# Reading an Interface One Variant at a Time: A Small Helical Binder on a Ribosome-Associated Protein

What does a small helical protein need in order to hold on to this target? The target is an archaeal Sigma 54 modulation protein / S30EA ribosomal protein, and the sequence shown may be only one domain of it.

Target sequence: MEKTEQIQLKGIELLDEKEKKIADKLFDEYYTKIKRKIKNLTSLRIHIKEYNKEGKRKKYSINAETVSSGKIFKANSSDWNFAATIHDVFNKILTQAEHAYHTSDQH

The binder is a minibinder of 82 residues, and it begins like this.

Starting binder sequence: PMTVEEIEKLVESKEFKEKEKFIVKEIVKVGKEAIKNNDEEKLKKVLSLRLNIMGKTNSAGLWEILNLLRGKIMEKLEKLSQ

Folding the sequences together gives this model.
């Protein structure tokens, strides 16, 4: 199906094989949740950065932005654990959408 | 029908943006054939290649097609591992 929305996934080339498998699984799961929660999504941008710590560990930074009819949700997360960074950034997006669309139905 | 290696060369080429719809159609054909033939090695190659394509395209429609292909491949691979 041809759509007018734009999806941009930058930084995937920086990931090693293990990280790509983590990203592949989690992006699929969260994309489904985003499409269900955010109606009329027109743009989804994800930018992954890695900070190389020589002889120690990598730190990850992920920026995410969704645009829909009149709503823009942005989130940023940084963590030493790649999966945790993905979970955090997308959950921040989903929480913003929850508040924007269902504020009157809080239980 | 194109091979995975031929598709990969196009993905890495300067022609990618011009031919991205064709490239996605070809990888879907290869993926579906590999599912039909229970070709685990080819399925794993298709998974990696379509992820690279998803990182290069700005088309939501092509992204969704490749994501659906991923789902079908993962389902087949799970069955083959049983």
């Amino acid at each position: 199906m041809e759509k007018t929305e734009q999806i941009q996934l930058k930084g995937i080339e920086l990931l090693d094989e293990k990280e790509k498998k983590i990203a592949d699984k989690l992006f699929d799961e969260y994309y489904t949740k985003i499409k269900r929660k955010i109606k009329n999504l027109t743009s989804l941008r994800i930018h992954i950065k890695e900070y190389n710590k020589e002889g120690k560990r990598k730190k990850y930074s992920i920026n995410a932005e969704t645009v829909s009819s009149g709503k823009i949700f942005k989130a940023n997360s940084s963590d030493w654990n790649f999966a945790a960074t993905i979970h955090d950034v997308f959950n921040k997006i989903l929480t913003q959408a929850e508040h924007a669309y269902h504020t009157s139905d809080q239980h | 029908p194109m091979t995975v290696e031929e598709i990969e060369k196009l993905v890495e080429s300067k022609e990618f943006k011009e031919k991205e719809k064709f490239i996605v159609k070809e990888i879907v054909k290869v993926g579906k054939e590999a599912i039909k033939n229970n070709d685990e090695e080819k399925l794993k190659k298709v998974l990696s290649l379509r992820l690279n394509i998803m990182g290069k395209t700005n088309s939501a429609g092509l992204w969704e097609i490749l994501n659906l292909l991923r789902g079908k491949i993962m389902e087949k691979l799970e069955k083959l591992s049983q």

The target surface to picture has two parts. One is helical and runs from Ile12 to Lys35, mixing greasy residues (Ile12, Ala23, Phe27) with charged ones (Lys20, Asp24, Asp28, Lys35) and the aromatic Tyr31. Beside it lies an edge of strand and loop: Glu5, Gln6, Ile7, Gln8 and Leu9, with Leu41 and Leu44 nearby. A binder here has to satisfy both oil and charge.

Every structure and every change in binding described below is a computer model's prediction, not a laboratory observation. Each variant is built on the running best, which at first is the starting binder.

## 1. E64D/N67A/R70K

All three mutations sit on the binder's helix 4. Asp64 keeps the negative charge on a shorter side chain, Ala67 removes a polar amide, and Lys70 keeps a positive charge in a different shape. What the old residues touch is unclear, because the model finds no docked arrangement of the starting binder that it trusts.

True or false: compared with the running best, E64D/N67A/R70K changes predicted binding very little?

False; predicted binding deteriorates, and the starting binder remains the running best. The variant has no trustworthy arrangement either, so contacts cannot explain the drop or say which mutation matters.

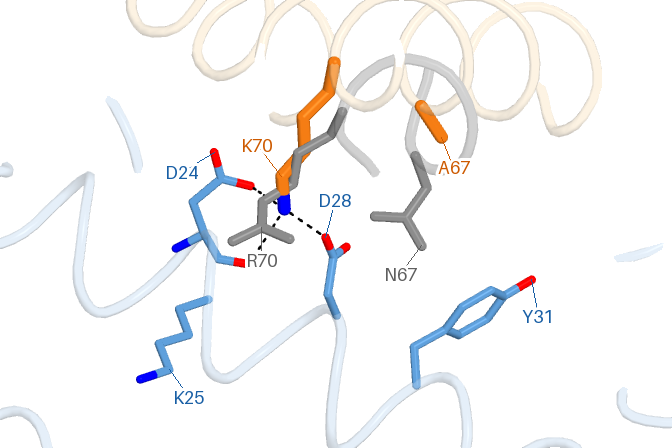
Close-up of R70K and N67A near the target's Asp24, Lys25, Asp28 and Tyr31, with the old side chains gray, the new ones orange and the target's residues blue. These views use one predicted model apiece and draw its polar contacts as dashes; the text counts only contacts that most of the models share.

## 2. A60I/W63A

Two more helix 4 positions change in opposite directions: the small Ala60 becomes a bulky, branched Ile, while the large aromatic Trp63 shrinks to Ala. The old contacts are still unresolved.

Would you keep the A60I/W63A variant or drop it?

Drop it; binding is predicted to suffer, and the starting binder stays in place. No reliable contacts appear for either new residue. Losing a large nonpolar surface at position 63 may contribute, but the two mutations are not separated.

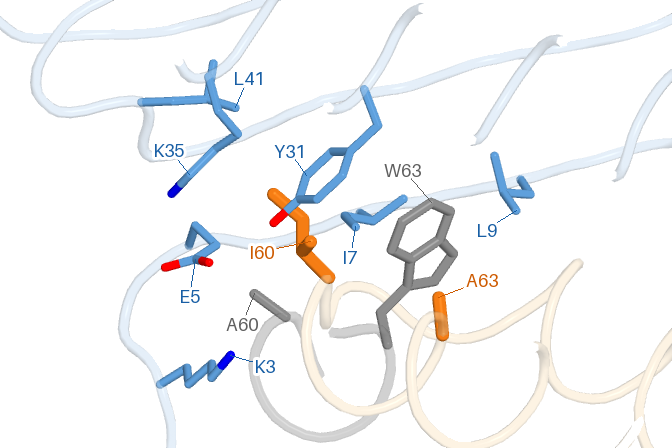
Close-up of A60I and W63A, drawn with the target's Lys3, Glu5, Ile7, Leu9, Tyr31, Lys35 and Leu41.

## 3. R50K/N58Q/A60L

Arg50 is on helix 3, Asn58 is in the loop between helices 3 and 4, and Ala60 begins the exposed stretch of helix 4. Lys50 preserves charge, Gln58 lengthens an amide by one carbon, and Leu60 adds greasy bulk. None of the old residues has a dependable contact to report.

Is the R50K/N58Q/A60L variant an improvement over the running best for binding the target?

No, it's a step backward by prediction, so the starting binder carries on. The new side chains have no dependable contacts, and the model offers no structural reason for the loss.

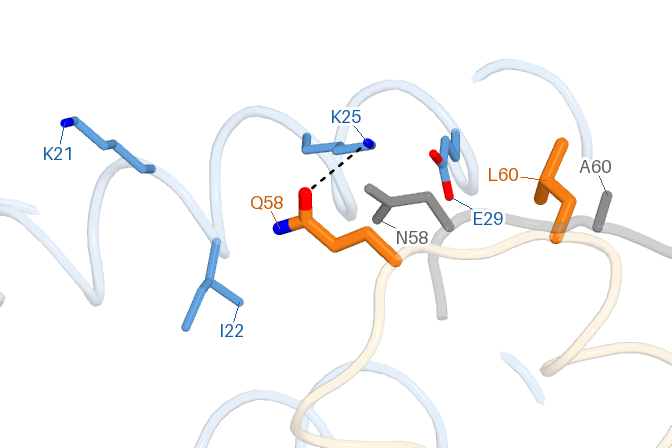
Close-up of A60L and N58Q, with the old binder laid onto the new pose and the target's Lys21, Ile22, Lys25 and Glu29 drawn.

## 4. R50Y/L51F

These neighbors sit on helix 3. Tyr50 trades a positive charge for an aromatic ring with a hydroxyl, and Phe51 trades an aliphatic side chain for an aromatic one. The partners of Arg50 and Leu51 remain undefined.

What does R50Y/L51F do to the strength of the complex?

It weakens it, according to the model, and the starting binder is kept. Again no trusted arrangement emerges. The result belongs to the pair, so it does not condemn Phe51 by itself.

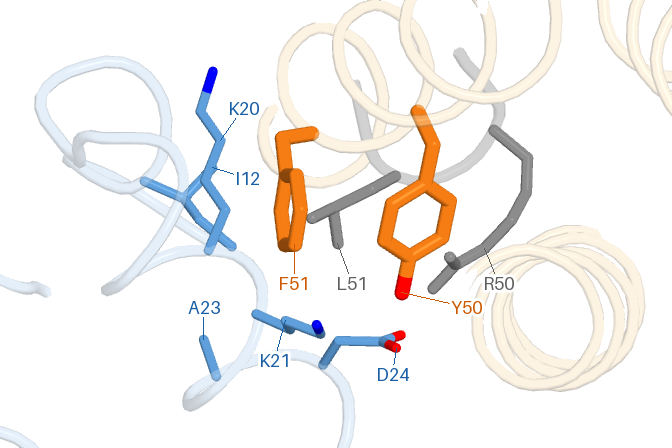
Close-up of L51F and R50Y beside the target's Ile12, Lys20, Lys21, Ala23 and Asp24.

## 5. L51F/A60K

Phe51 now comes with the original Arg50 intact, and Ala60 becomes a long, positively charged Lys. Neither old residue has a reliable contact in the running best.

Should I prioritize L51F/A60K when choosing which binders to make?

Yes, prioritize it; predicted binding rises by a large margin, and this variant becomes the running best. Phe51 now rests against the target's Ile12, Lys20, Ala23, Asp24 and Phe27, while Lys60 lies along Glu5 and Ile7 and forms a salt bridge with Glu5. A likely reason is that an aromatic ring suits the greasy part of the helical surface while a positive charge suits Glu5, though the two contributions cannot be divided.

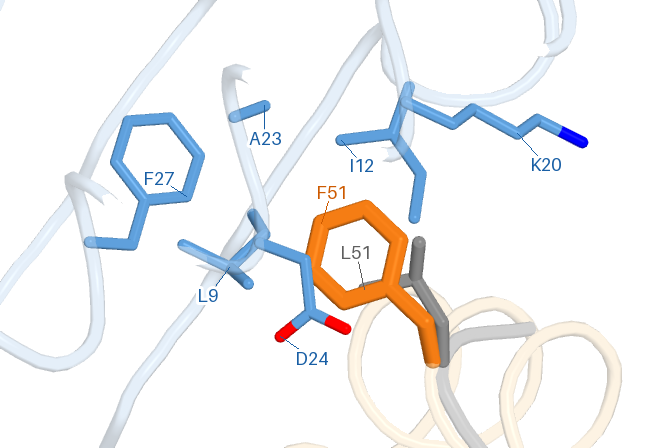
Close-up of L51F with the target's Leu9, Ile12, Lys20, Ala23, Asp24 and Phe27.

## 6. N67L/L68E/E75D

All three mutations are on helix 4 of the new running best. Asn67 hydrogen-bonds to the target's Asp28; Leu68 and Glu75 have no steady contact with the target. The variant puts a nonpolar Leu at 67, a charged Glu at 68 and a shorter acid at 75.

Is N67L/L68E/E75D harmful or helpful?

Helpful, apparently: the predicted gain is large, and this variant takes over as the running best. Leu67 gives up the hydrogen bond but packs against Asp28 and Tyr31. Elsewhere, Asn58 gains a side-chain hydrogen bond to the backbone of Ile7, Trp63 reaches Leu44, and Glu64 leans on Tyr31. Nonpolar contact with Tyr31 plausibly helps, but Glu68 and Asp75, which still touch nothing steadily, came along too.

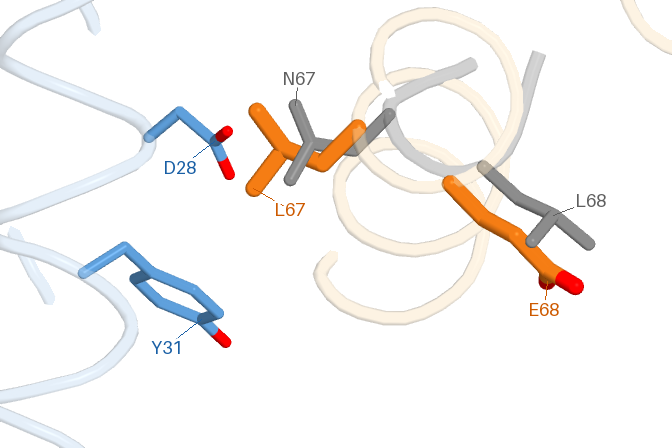
Close-up of N67L and L68E with the target's Asp28 and Tyr31.

## 7. K60L/E64R/E68L

In the running best, Lys60 packs on Gln6 and Ile7 but sits near the like-charged Lys35. Glu64 hydrogen-bonds to and packs on Tyr31, and forms a salt bridge with Lys35. Glu68 has no steady partner. The mutations make 60 and 68 greasy and reverse the charge at 64.

True or false: compared with the running best, K60L/E64R/E68L changes predicted binding very little?

False; predicted binding deteriorates, and the running best is unchanged. Leu60 packs on Glu5, Gln6, Ile7 and Tyr31, and its backbone hydrogen-bonds with Glu5. Arg64 keeps Tyr31 and gains a salt bridge with Glu5, but now faces Lys35 with the same charge. That repulsion is a reasonable suspect. Asn52 also loses its hydrogen bond to Lys20, and Trp63 its packing on Leu9.

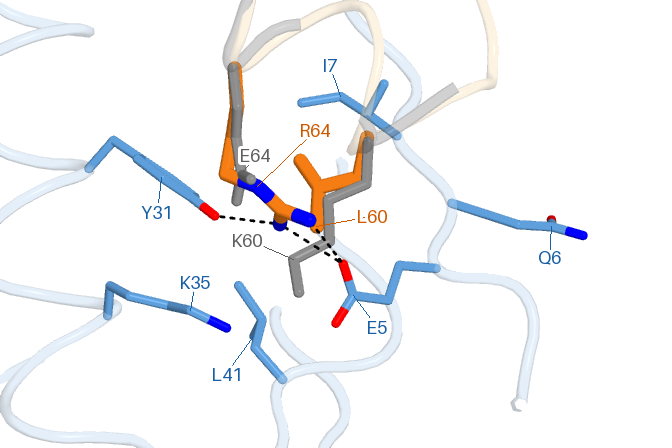
Close-up of K60L and E64R with the target's Glu5, Gln6, Ile7, Tyr31, Lys35 and Leu41.

## 8. F51H/M54S/N58D

Phe51 covers Leu9, Ile12, Lys20, Ala23, Asp24 and Phe27. Met54 only grazes Leu9. Asn58 packs on Glu5, shares backbone hydrogen bonds with Gln6 and Ile7, and uses its side chain to bond the backbone of Ile7. The replacements are a more polar ring, a small hydroxyl and an acid.

Would you keep the F51H/M54S/N58D variant or drop it?

Drop it; predicted binding suffers badly, and the running best stands. The binder settles in a different pose: His51 packs on Lys21 and Asp24 and hydrogen-bonds to Asp24, Ser54 packs on Asp24, and Asp58 packs on Glu13 and pairs with Lys20. New polar contacts do not make up for what is lost, perhaps because His51 no longer covers the greasy patch.

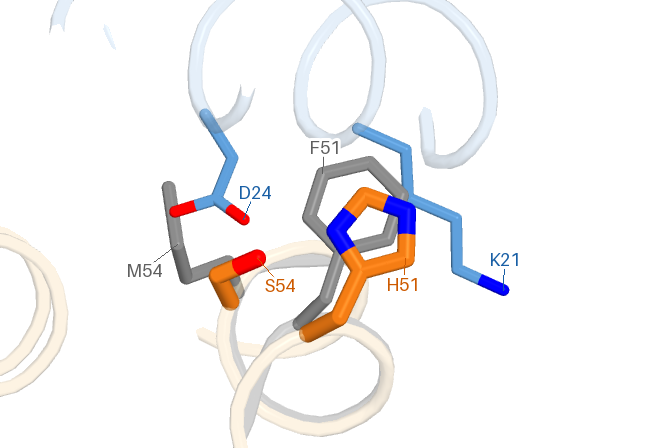
Close-up of F51H and M54S, with the old binder laid onto the new pose and the target's Lys21 and Asp24 drawn.

## 9. N52L/N58I

Asn52, on helix 3, hydrogen-bonds to Lys20. Asn58 holds the strand edge through the Glu5, Gln6 and Ile7 contacts just described. Both amides become nonpolar.

Is the N52L/N58I variant an improvement over the running best for binding the target?

No, it's a long step backward in the prediction, and the running best remains. Leu52 finds no steady contact, and Ile58 keeps only a backbone hydrogen bond with Ile7. Thr57 gains contacts with Gln6 and Gln8, and the backbone of Lys60 bonds with Glu5, yet Phe51 lets go of Ala23 and Phe27 and Trp63 of Leu9. One likely factor is that Ile's side chain cannot hydrogen-bond as Asn's does.

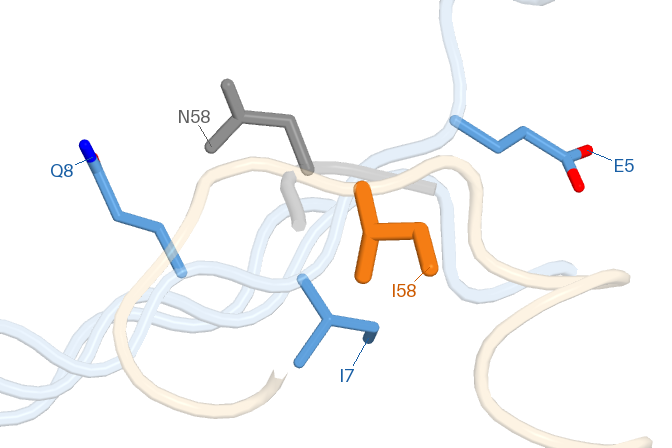
Close-up of N58I with the target's Glu5, Ile7 and Gln8.

## 10. L47K/F51V/M54R

Three helix 3 positions change. Leu47 lightly brushes Asp24, Phe51 fills its broad patch from Leu9 to Phe27, and Met54 touches Leu9 only lightly. Lys47 and Arg54 add positive charge; Val51 is nonpolar but much smaller than Phe.

What does L47K/F51V/M54R do to the strength of the complex?

It weakens it greatly, the model predicts, so the running best holds. The trusted arrangement disappears, leaving no new contacts to read. Val's smaller surface could leave the patch poorly filled, though the added charges may matter as well.

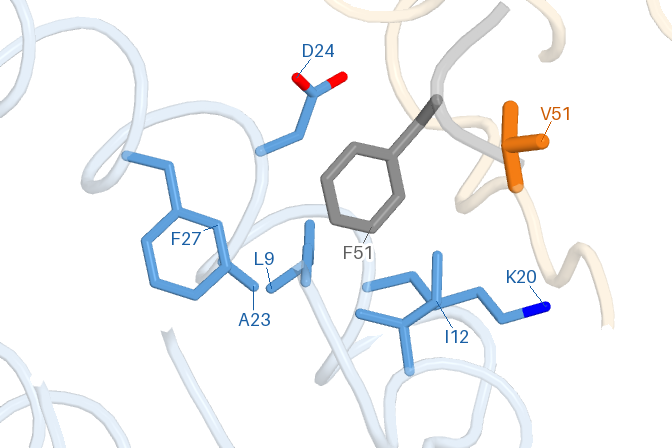
Close-up of F51V, with the variant laid onto the earlier design's pose and the target's Leu9, Ile12, Lys20, Ala23, Asp24 and Phe27 drawn.

## 11. L47I/F51Y/E64L

Leu47 has its light touch on Asp24, Phe51 its broad patch, and Glu64 its Tyr31 contacts and Lys35 salt bridge. Ile47 is a close relative of Leu, Tyr51 adds a hydroxyl to the ring, and Leu64 removes a charge.

Should I prioritize L47I/F51Y/E64L when choosing which binders to make?

No, deprioritize it; predicted binding falls sharply, and the running best is retained. No dependable pose survives. Leu64 cannot form a salt bridge with Lys35, which may be part of the cost; the share due to Tyr51 stays unknown.

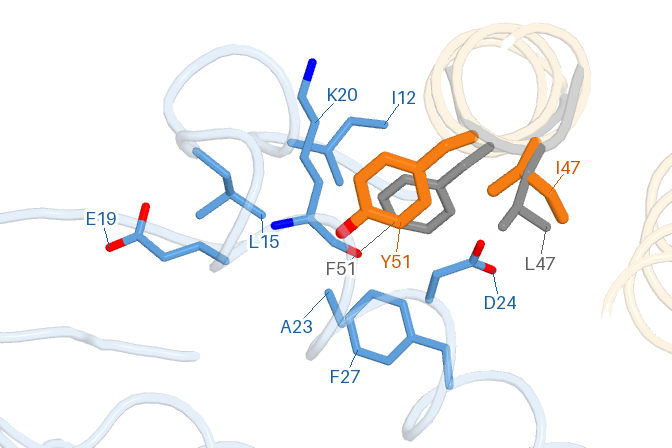
Close-up of F51Y and L47I, with the variant laid onto the earlier design's pose and the target's Ile12, Leu15, Glu19, Lys20, Ala23, Asp24 and Phe27 drawn.

## 12. G55S/N58Y/E64K

Gly55, on helix 3, comes close to Leu9 and Ile12 without much contact. Asn58 grips the strand edge, and Glu64 pairs with Lys35 and Tyr31. The variant adds a small hydroxyl, a large ring and a reversed charge.

Is G55S/N58Y/E64K harmful or helpful?

Harmful, apparently, and by a wide predicted margin; the running best is untouched. The model loses confidence in the docking, so no new contacts can be described. Lys64 would put a positive charge where Glu64 met Lys35, a plausible problem among three candidates.

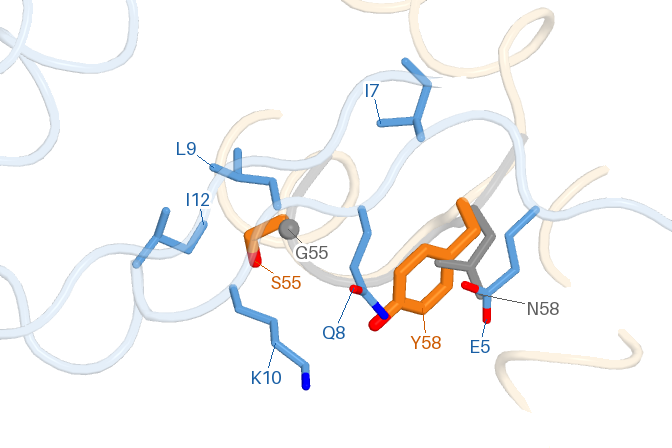
Close-up of N58Y and G55S, with the variant laid onto the earlier design's pose and the target's Glu5, Ile7, Gln8, Leu9, Lys10 and Ile12 drawn.

## 13. N52E/K60L

Asn52 hydrogen-bonds to Lys20, and Lys60 packs on Gln6 and Ile7 with Lys35's like charge nearby. Glu52 brings a negative charge; Leu60 removes a positive one.

True or false: compared with the running best, N52E/K60L changes predicted binding very little?

True, as far as the model can tell; the running best is kept. Glu52 makes no steady contact, while Leu60 packs on Gln6, Ile7 and Tyr31. Leu60's nonpolar packing may offset the lost hydrogen bond, or neither change may count for much.

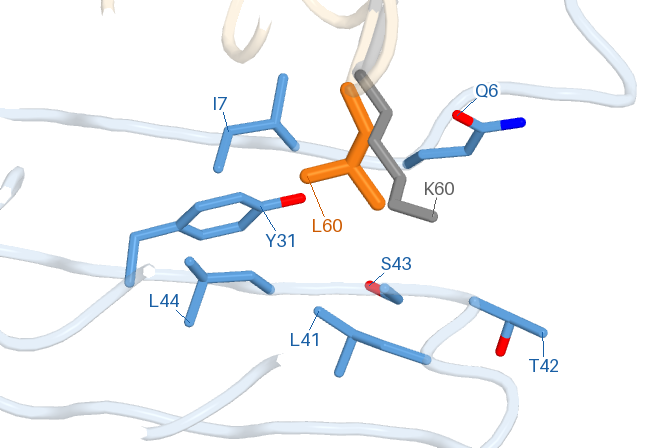
Close-up of K60L with the target's Gln6, Ile7, Tyr31, Leu41, Thr42, Ser43 and Leu44.

## 14. N58S/E64Y

Asn58 packs on Glu5 and hydrogen-bonds along Gln6 and Ile7; Glu64 works on Tyr31 and Lys35. Ser58 is polar but short, and Tyr64 is aromatic and uncharged.

Would you keep the N58S/E64Y variant or drop it?

Drop it; binding is predicted to suffer heavily, and the running best continues. Ser58 retains only a backbone hydrogen bond with Ile7, Tyr64 has no steady contact, and Trp63 loses Leu44. Ser's shorter side chain and the missing charge at 64 both fit the loss, without being separable.

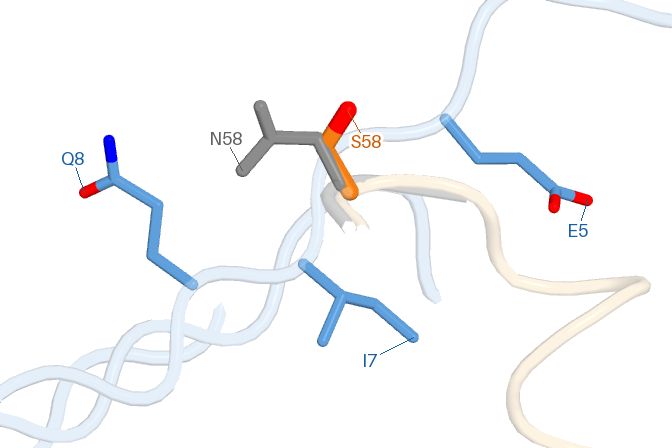
Close-up of N58S with the target's Glu5, Ile7 and Gln8.

## 15. N52Q/G55V/R70Y

Asn52 bonds to Lys20, and Gly55 barely meets Leu9 and Ile12. Arg70, on helix 4, packs on Asp24 and Lys25 and makes salt bridges with Asp24 and Asp28. The variant lengthens an amide, adds a branched side chain and replaces a positive charge with a neutral ring.

Is the N52Q/G55V/R70Y variant an improvement over the running best for binding the target?

No, it's a major step backward by prediction, and the running best stays. Val55 packs on Leu9, but Gln52 and Tyr70 have no steady contacts, and Lys60 loses Ile7. Tyr70 cannot replace Arg's charge opposite two acids, a likely contributor.

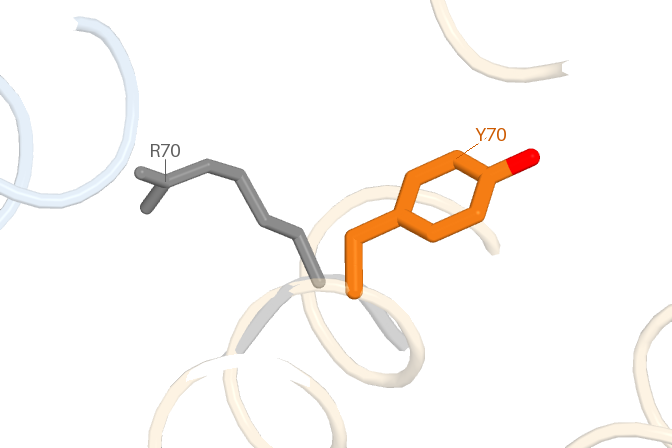
Close-up of R70Y, with the old binder laid onto the new pose and no target residue close enough to be drawn.

## 16. T57L/N58F

Both mutations are in the loop. Thr57 meets Ile7 only lightly, while Asn58 provides the packing and hydrogen bonds at Glu5, Gln6 and Ile7. Leu and Phe make this pair greasy.

What does T57L/N58F do to the strength of the complex?

It weakens it substantially in the prediction, so the running best is unchanged. Leu57 still only skims Ile7, and Phe58 lightly meets Thr4 and Glu5. Lys60 loses Ile7, Trp63 loses Leu44, and Glu64 loses its salt bridge with Lys35. Phe58's side chain cannot supply Asn's hydrogen bond, which may help explain the drop.

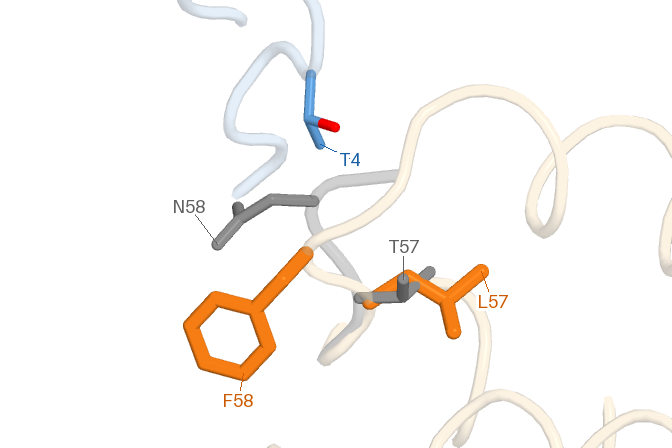
Close-up of N58F and T57L, with the old binder laid onto the new pose and the target's Thr4 drawn.

## The overall best

The best predicted binder is the N67L/L68E/E75D variant, which also carries L51F/A60K. It is predicted to bind far better than the starting design, with a confident interface.

Final binder sequence: PMTVEEIEKLVESKEFKEKEKFIVKEIVKVGKEAIKNNDEEKLKKVLSLRFNIMGKTNSKGLWEILLELRGKIMDKLEKLSQ

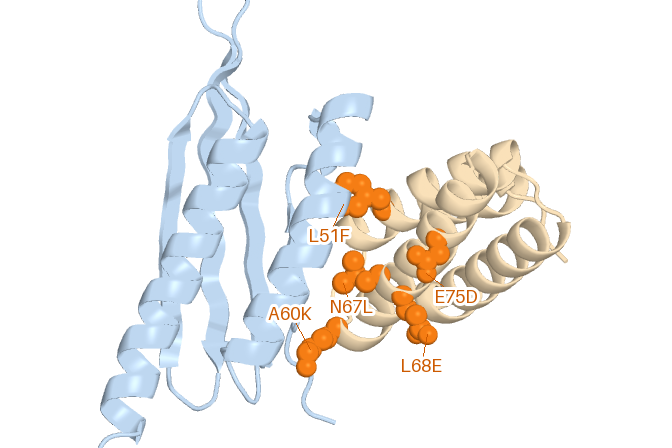
The whole final complex, with the target pale blue, the binder pale orange and the side chains that differ from the start shown as orange spheres.

## What this target wants from a binder

The predictions favor a large, nonpolar aromatic at binder position 51, set against Ile12, Ala23 and Phe27. His, Val and Tyr all appear in much weaker variants, though always with companions. Phe51 also fails beside Tyr50, so it is not sufficient alone; in the final model, Arg50 pairs with Asp24.

At 58, the predictions favor keeping Asn, whose side chain and backbone both hold the strand edge. Every replacement tried there accompanies a loss, but none was tested alone. At 64, a negative charge suits Lys35 and Tyr31, and positive or uncharged replacements are best avoided. Even Asp64 appears in a losing combination, so charge may not be enough.

Arg70 suits Asp24 and Asp28, and Trp63 covers Ile7, Leu9, Tyr31 and Leu44; keeping both is the cautious choice. Leu67 fits beside Tyr31, with its credit shared. Positions 52 and 60 look more forgiving: Glu52 and Leu60 together leave predicted binding about level, so neither Asn52's bond to Lys20 nor Lys60's charge seems essential in that pairing.